# Mutating a minibinder against orotate phosphoribosyltransferase

Target, orotate phosphoribosyltransferase from Synergistota: MIENQEELRRRLEESGALQQGHFALSSGLHSGYYMQCALFLRFPGNASFAGKLLADSVRVLKPDFIVSPALGGLIVGHEVARHLCVPFIFCERREGLMQLKRFPHPDSGRFVVVEDVITTGGSSLETARVILSKGKVFWAATACIVDRSDGNACLPEPLISLWNVSFPNYSPEDCPYCKQGIPLTRPGSRNS

Starting design, an 87-residue minibinder: NKYYDAEFALRELRDLLFFLKYFIQKEEIDNEIINEIINELNEKLDEAEEKGLVDPEILKEMRAELKELTEAASKRPGFVFIPKSDQ

Predicted complex (target, then binder):
């Protein structure tokens, strides 16, 4: 349990998916951390590691299929489905609207929504709504590698995560890293 | 084939209320989607009452919440609630 979280954190750091520093977020707030799970998931060994742990956590819920929002959930979602030996489908956003475009709509069954990172729960909620709009389907849970919601995910069904983490955000005038003189970076920038 | 029991009916209603609450705050969500959720809630509340699936006091609370959310939705630009019976 704790050993799995330490190994997950180590892999997140080693892959560059979790970085410590001084970051300017798109919101205008500052953070001491930056997270991009795609950097972790690009390694199949990491994807299999996270996928197996999540699959083991949700197996008791007896999901008949896994669904993820694209793009962030594609790799880990498929890994979870693979370890459970169930189908994987995905929703994608088109013109701001979450949609199931590439698959026949499920008529029945239990599903788990799988994501890489949960911040607000919005993408999971939109994905679940799409699946629930037809048929006799049951939303058993949402599962993710990292829960960054700080306990505030707006989800009506259980949320299962491998790691709960809270990264404090600061206004520029209250930021301790600004006060320490640590250089500010913009996450996701392609400066090099 | 009926797979709904009291627990499933309650979860379905709770999920729909969550969806409504979330979507009425999103500018990018079409008012038609808001209408669909409200109509589905009314239908499922009526069904749960008719079949005795949910405690009447819980249903009363959910109908009150739906009324409040429908009023909140009416503040959206261009929103008009269109009951399914009027289509």
């Amino acid at each position: 349990m704790i050993e799995n979280q330490e190994e997950l954190r180590r892999r997140l750091e080693e892959s560059g998916a979790l970085q410590q520093g001084h970051f300017a977020l798109s919101s205008g707030l500052h953070s001491g951390y930056y997270m991009q799970c795609a950097l972790f998931l690009r390694f199949p060994g990491n994807a299999s590691f996270a996928g197996k742990l999540l699959a083991d956590s949700v197996r008791v819920l007896k999901p008949d299929f896994i669904v993820s929002p694209a793009l962030g959930g594609l790799i880990v979602g498929h890994e979870v489905a693979r370890h459970l030996c169930v189908p994987f489908i995905f929703c994608e956003r088109r013109e701001g609207l979450m949609q199931l475009k590439r698959f026949p709509h499920p008529d029945s069954g239990r599903f788990v929504v799988v994501e890489d990172v949960i911040t607000t729960g919005g993408s999971s909620l939109e994905t679940a709504r799409v699946i629930l709009s037809k048929g006799k389907v049951f939303w058993a849970a949402t599962a993710c590698i990292v829960d960054r919601s700080d306990g505030n995910a707006c989800l009506p069904e259980p949320l299962i995560s491998l790691w709960n983490v809270s990264f404090p955000n600061y206004s520029p005038e209250d930021c301790p890293y600004c006060k320490q003189g640590i250089p500010l970076t913009r996450p996701g920038s392609r400066n090099s | 084939n009926k797979y709904y029991d009291a627990e499933f009916a309650l979860r379905e209603l709770r999920d729909l209320l969550f969806f409504l609450k979330y979507f009425i705050q999103k500018e990018e969500i079409d008012n038609e989607i808001i209408n669909e959720i409200i109509n589905e809630l009314n239908e499922k509340l009526d069904e749960a009452e008719e079949k005795g699936l949910v405690d009447p006091e819980i249903l009363k609370e959910m109908r009150a919440e739906l009324k409040e959310l429908t009023e909140a939705a009416s503040k959206r630009p261009g929103f008009v609630f269109i009951p399914k019976s009027d289509q």

The target site spans a helix bearing Leu125, Glu126, Arg129 and Leu132, a loop from Lys136 to Ala140, and another from Cys154 to Glu157. The binder engages it mainly through helix 1, with support from helix 2. Throughout, residues numbered up to 87 are the binder's, and higher numbers are the target's.

All structures and effects on binding described here are computed predictions, not laboratory measurements. Each candidate is made from the working design, the best so far.

## Candidate 1

L16M, F18Y and E28K together underperform the starting design in silico. Originally, binder Phe18 rests on target Cys154, Leu155 and Pro156, while Leu16 and Glu28 only graze the target. The candidate cannot be placed reliably, so its contacts offer no explanation.

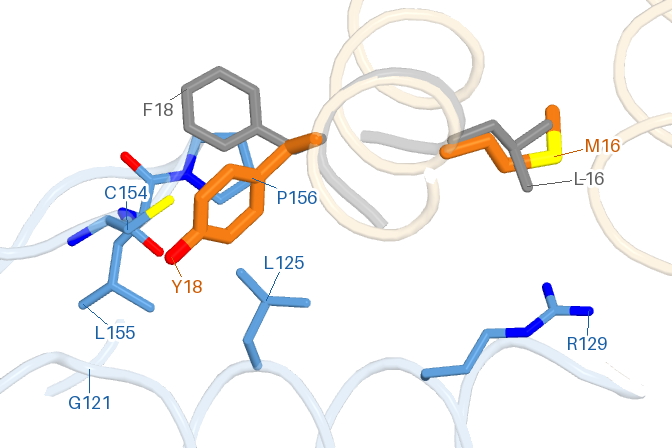
F18Y and L16M, overlaid on the earlier pose near target Arg129, Cys154 and Pro156, with old side chains gray, new ones orange and target residues blue. In every panel, a dashed line is a polar contact in that particular model; only those that persist from model to model count as bonds in the text.

## Candidate 2

R11F, D15W and E40Y bring a large predicted loss. Binder Arg11 normally hydrogen-bonds to the backbone of target Trp139 and pairs with Glu157, while Glu40 pairs with target Arg129. No dependable pose emerges. Aromatic rings cannot replace those salt bridges, and Trp15 may also be too bulky.

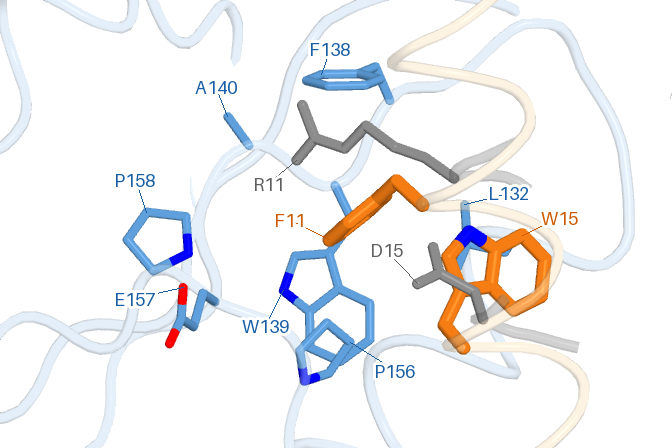
D15W and R11F beside target Phe138, Trp139 and Glu157.

## Candidate 3

With D15N, F18W and Y22N, the design is far inferior by the score, and its placement is uncertain. Binder Tyr22 had covered target Gly122 and Leu125 and hydrogen-bonded to Glu126. Asparagine probably lacks that reach, although the other mutations could matter as much.

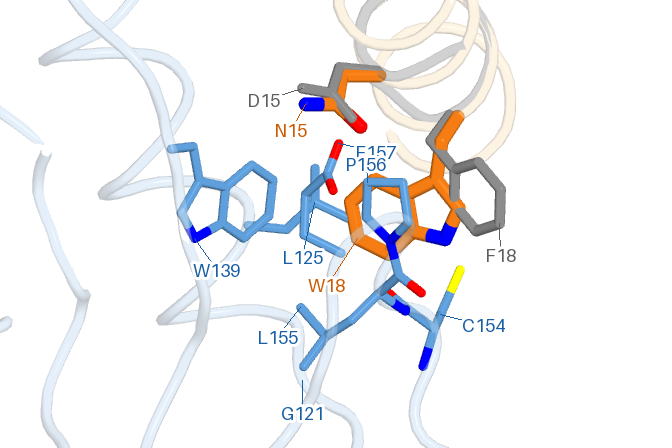
D15N and F18W, superimposed on the earlier pose near target Trp139, Pro156 and Glu157.

## Candidate 4

I37E leaves the design about level by the score. On binder helix 2, Ile37 only brushes target Arg129, whereas Glu37 forms a salt bridge with it. Binder Phe23 meanwhile loses contact with target Glu126, possibly offsetting any benefit. The mutation is not kept.

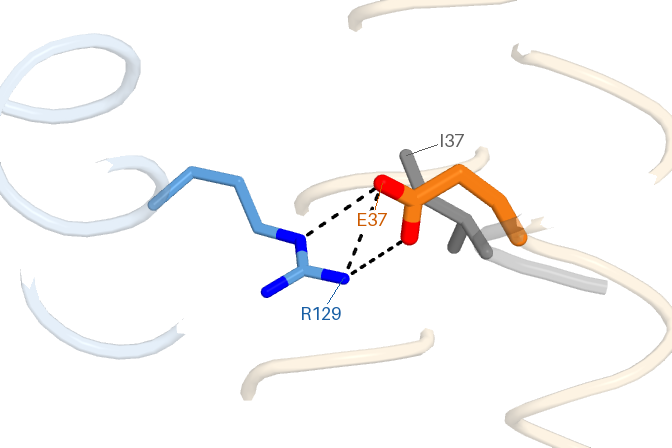
I37E next to target Arg129.

## Candidate 5

R11K, D15F and I33V underperform heavily in silico. Binder Asp15 had sat against target Trp139, Pro156 and Glu157, and Ile33 against Leu97; the new contacts are unresolved. Lysine keeps the charge but may miss arginine's hydrogen-bond geometry, and Phe15 may crowd the loops.

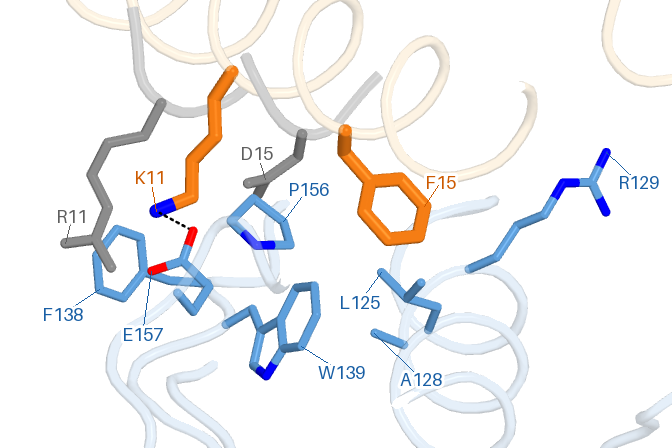
D15F and R11K near target Phe138, Trp139 and Glu157.

## Candidate 6

A large predicted loss follows L16Q, F19P and E28D. Binder Phe19 had nestled among target Leu125, Ala128, Arg129, Leu132 and Trp139. Proline lacks a backbone NH and could distort helix 1, but there is no trustworthy pose in which to check this.

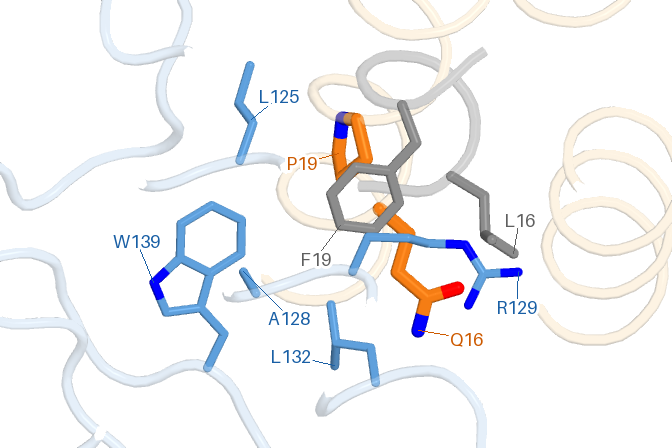
F19P and L16Q facing target Leu125, Arg129 and Trp139.

## Candidate 7

The combination of F8L, F19E and E40Y is far inferior by the score and yields no settled pose. It puts a charge at the largely nonpolar position of binder Phe19, removes Phe8's ring from target Phe138, and gives up Glu40's salt bridge. Any of these could contribute.

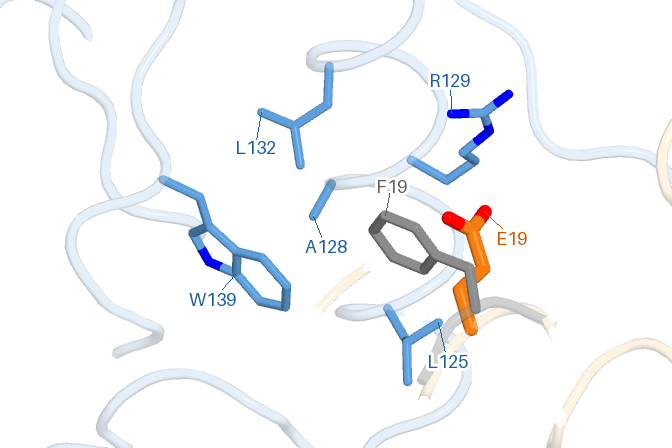
F19E, overlaid on the earlier pose among target Leu125, Leu132 and Trp139.

## Candidate 8

F19I outperforms the starting design in silico. Of the phenylalanine's broad contacts, Ile19 retains only target Arg129. Elsewhere, however, binder Phe8 gains contact with target Lys136, and Ile37 settles against Arg129. A smaller hydrophobic side chain may let both helices seat better. This becomes the working design.

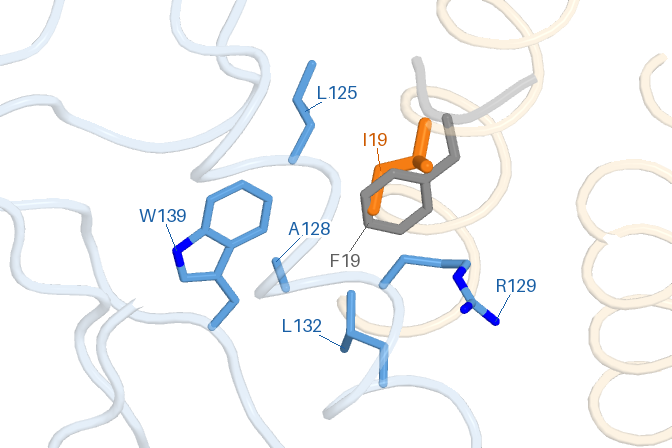
F19I amid target Leu125, Ala128, Arg129, Leu132 and Trp139.

## Candidate 9

R11S, F18V and D30Y produce a large predicted loss against the new working design. Serine cannot reproduce binder Arg11's salt bridge to target Glu157, and valine offers less surface than Phe18; Asp30 had no stable partner. Without a reliable pose, the cause stays open.

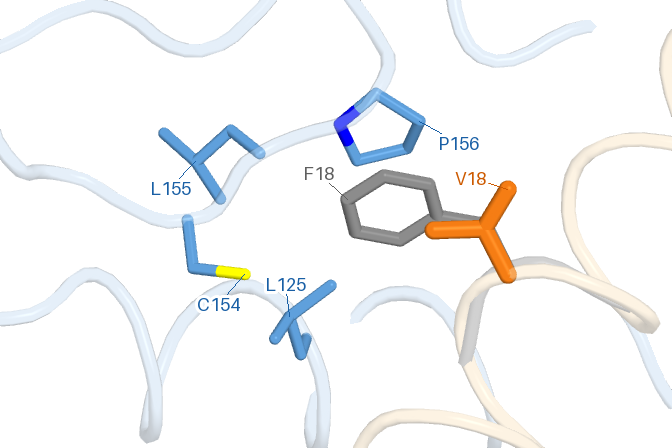
F18V, superimposed on the earlier pose beside target Leu125, Cys154 and Pro156.

## Candidate 10

F8Y, D15N and F23Y underperform by a wide margin in silico. Binder Tyr8 loses target Val137, and Tyr23 keeps Glu126 but leaves Leu125 and Arg129. Asn15 removes a negative charge close to target Glu157, yet any benefit appears outweighed, perhaps by the poorer ring packing.

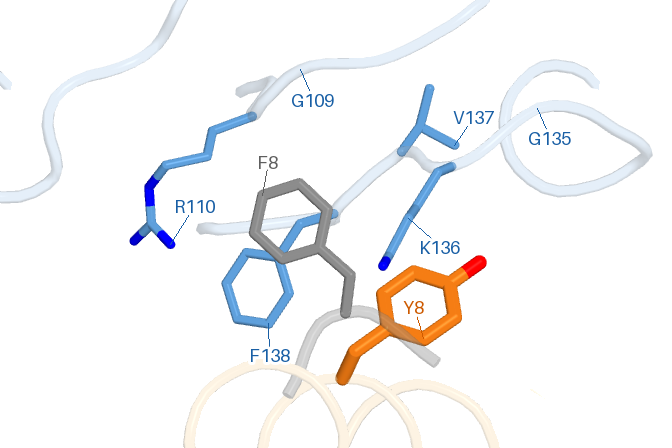
F8Y near target Lys136, Val137 and Phe138.

## Candidate 11

With L16G, I37L and E40D, the candidate is far inferior by the score. Binder Leu16 had touched target Leu132, while Ile37 and Glu40 engaged Arg129. The new placement is unclear, but glycine may loosen helix 1, and the shorter aspartate may struggle to reach Arg129.

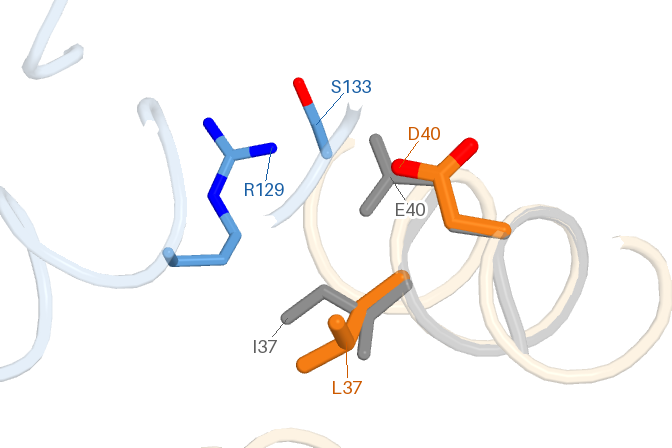
E40D and I37L, overlaid on the earlier pose near target Arg129 and Ser133.

## Candidate 12

F8Y alone gives a large predicted loss. Binder Phe8 lies against target Lys136, Val137 and Phe138, whereas Tyr8 holds only Phe138. The added hydroxyl seems to fit this loop poorly, and could be enough to explain candidate 10.

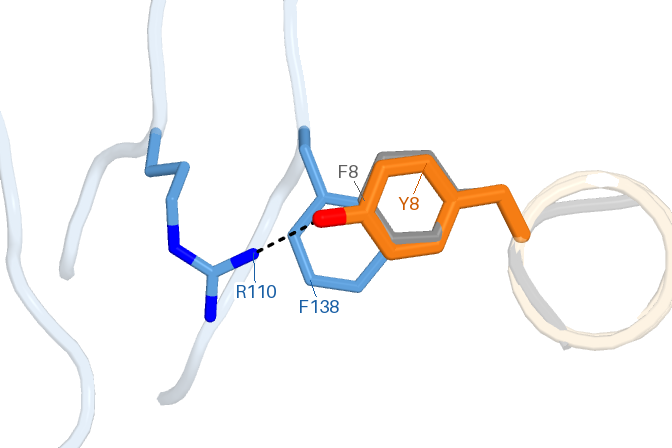
F8Y by target Arg110 and Phe138, with the old binder laid onto the new pose.

## Candidate 13

E7Q, F8Y and I29V underperform sharply in silico. Binder Tyr8 hydrogen-bonds to target Arg110 but again leaves Lys136 and Val137. Position 7 loses target Phe138, and position 29 its faint contact with Glu126. The new hydrogen bond apparently cannot compensate for the lost packing.

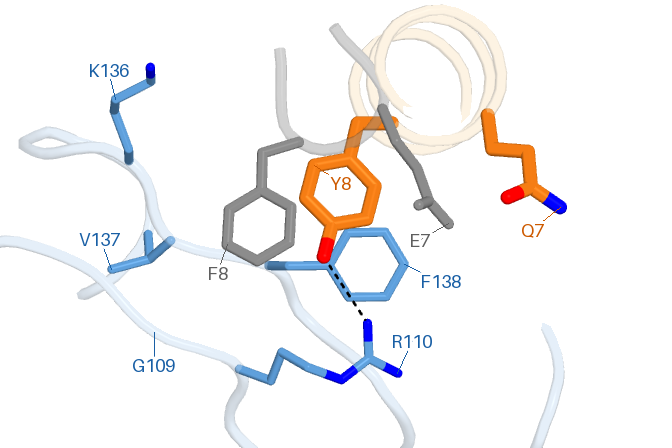
F8Y and E7Q with target Arg110, Lys136, Val137 and Phe138.

## Candidate 14

R11L, D15N and Y22L are far inferior by the score, and no credible pose results. Leucine cannot supply binder Arg11's polar bonds, and may cover target Gly122, Leu125 and Cys154 less well than Tyr22. Their separate effects are unknown.

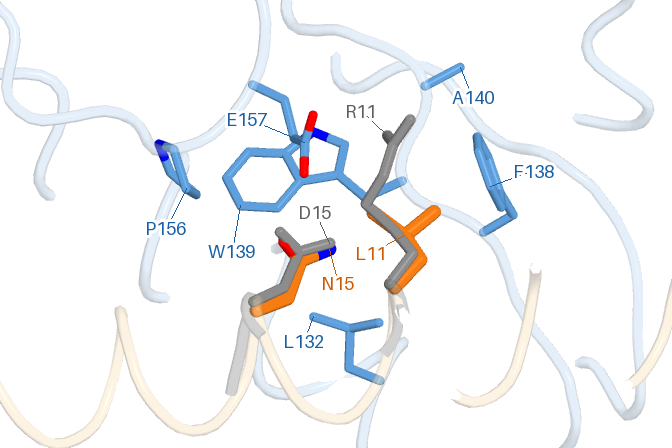
D15N and R11L, superimposed on the earlier pose near target Phe138, Trp139 and Glu157.

## Candidate 15

F18L, Y22H and I37L give a predicted loss. Binder Leu18 keeps target Leu155 and Pro156 but loses Leu125 and Cys154. His22 also leaves Cys154, while Leu37 still meets Arg129. Thinner packing along helix 1 is a possible cause.

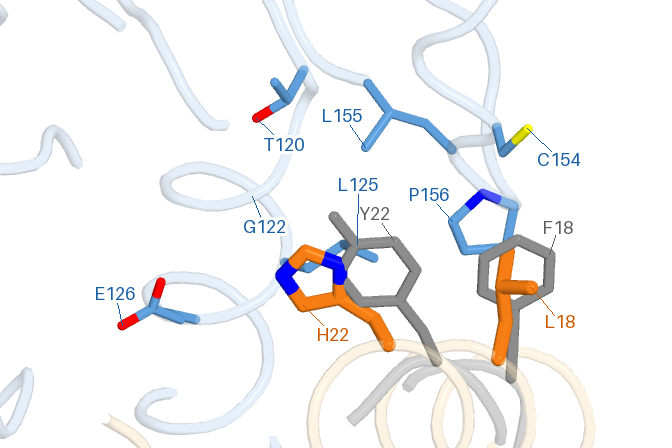
F18L and Y22H against target Gly122, Leu125, Cys154 and Pro156.

## Candidate 16

D15S, F18V and S74A are together superior by the score, and all are kept. Binder Ser15 still touches target Trp139, without placing a negative charge beside Glu157. Val18 retains only Pro156, and position 74 on helix 3 has no stable target contact before or after.

Relief of charge repulsion is a plausible reason, but no mutation is isolated, and every combination containing the equally neutral Asn15 underperforms. The result also suggests that reduced packing at position 18 does not alone explain candidates 9 and 15.

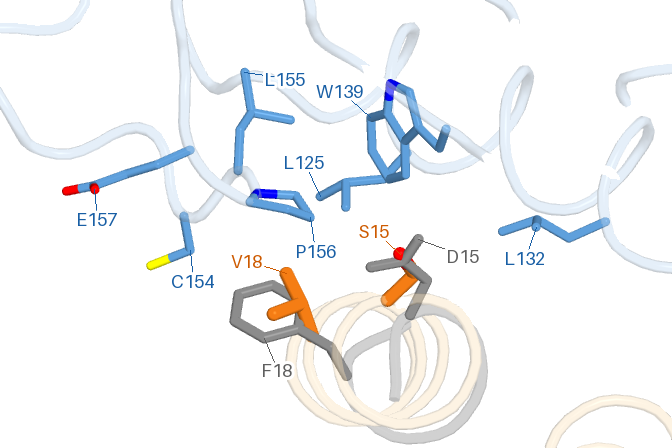
F18V and D15S near target Trp139, Pro156 and Glu157.

## The resulting design

Candidate 16 is the best overall, carrying D15S, F18V, F19I and S74A. It far outperforms the starting design in silico, and its interface is predicted with confidence.

Final sequence: NKYYDAEFALRELRSLLVILKYFIQKEEIDNEIINEIINELNEKLDEAEEKGLVDPEILKEMRAELKELTEAAAKRPGFVFIPKSDQ

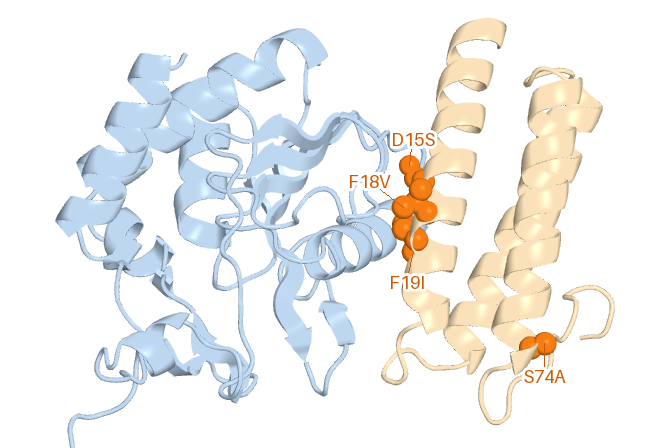
The whole final complex, with the target pale blue, the binder pale orange and side chains that differ from the start as orange spheres.

## What this target wants

The predictions favor a helix with phenylalanine at binder position 8, against target Lys136, Val137 and Phe138, and a compact hydrophobic residue at 19, where isoleucine ends up touching Leu125, Arg129 and Trp139. Single mutations support both preferences.

Evidence elsewhere comes from combinations. It favors binder Arg11, lying on target Phe138 and hydrogen-bonding to the Trp139 and Glu157 backbones, along with small, neutral Ser15 by Trp139 and Val18 on Pro156. The rings of binder Tyr22 and Phe23 cover the target helix. In the final model, acidic residues meet the target's positive charges: binder Asp5 pairs with Lys136, and Glu36 and Glu40 with Arg129, which Ile37 also touches.

The predictions disfavor tyrosine at 8 and show no gain from an extra acid at 37. More tentatively, they argue against replacing Arg11, Tyr22 or Glu40, putting bulky rings at 15 or a charge at 19, and introducing proline or glycine into helix 1.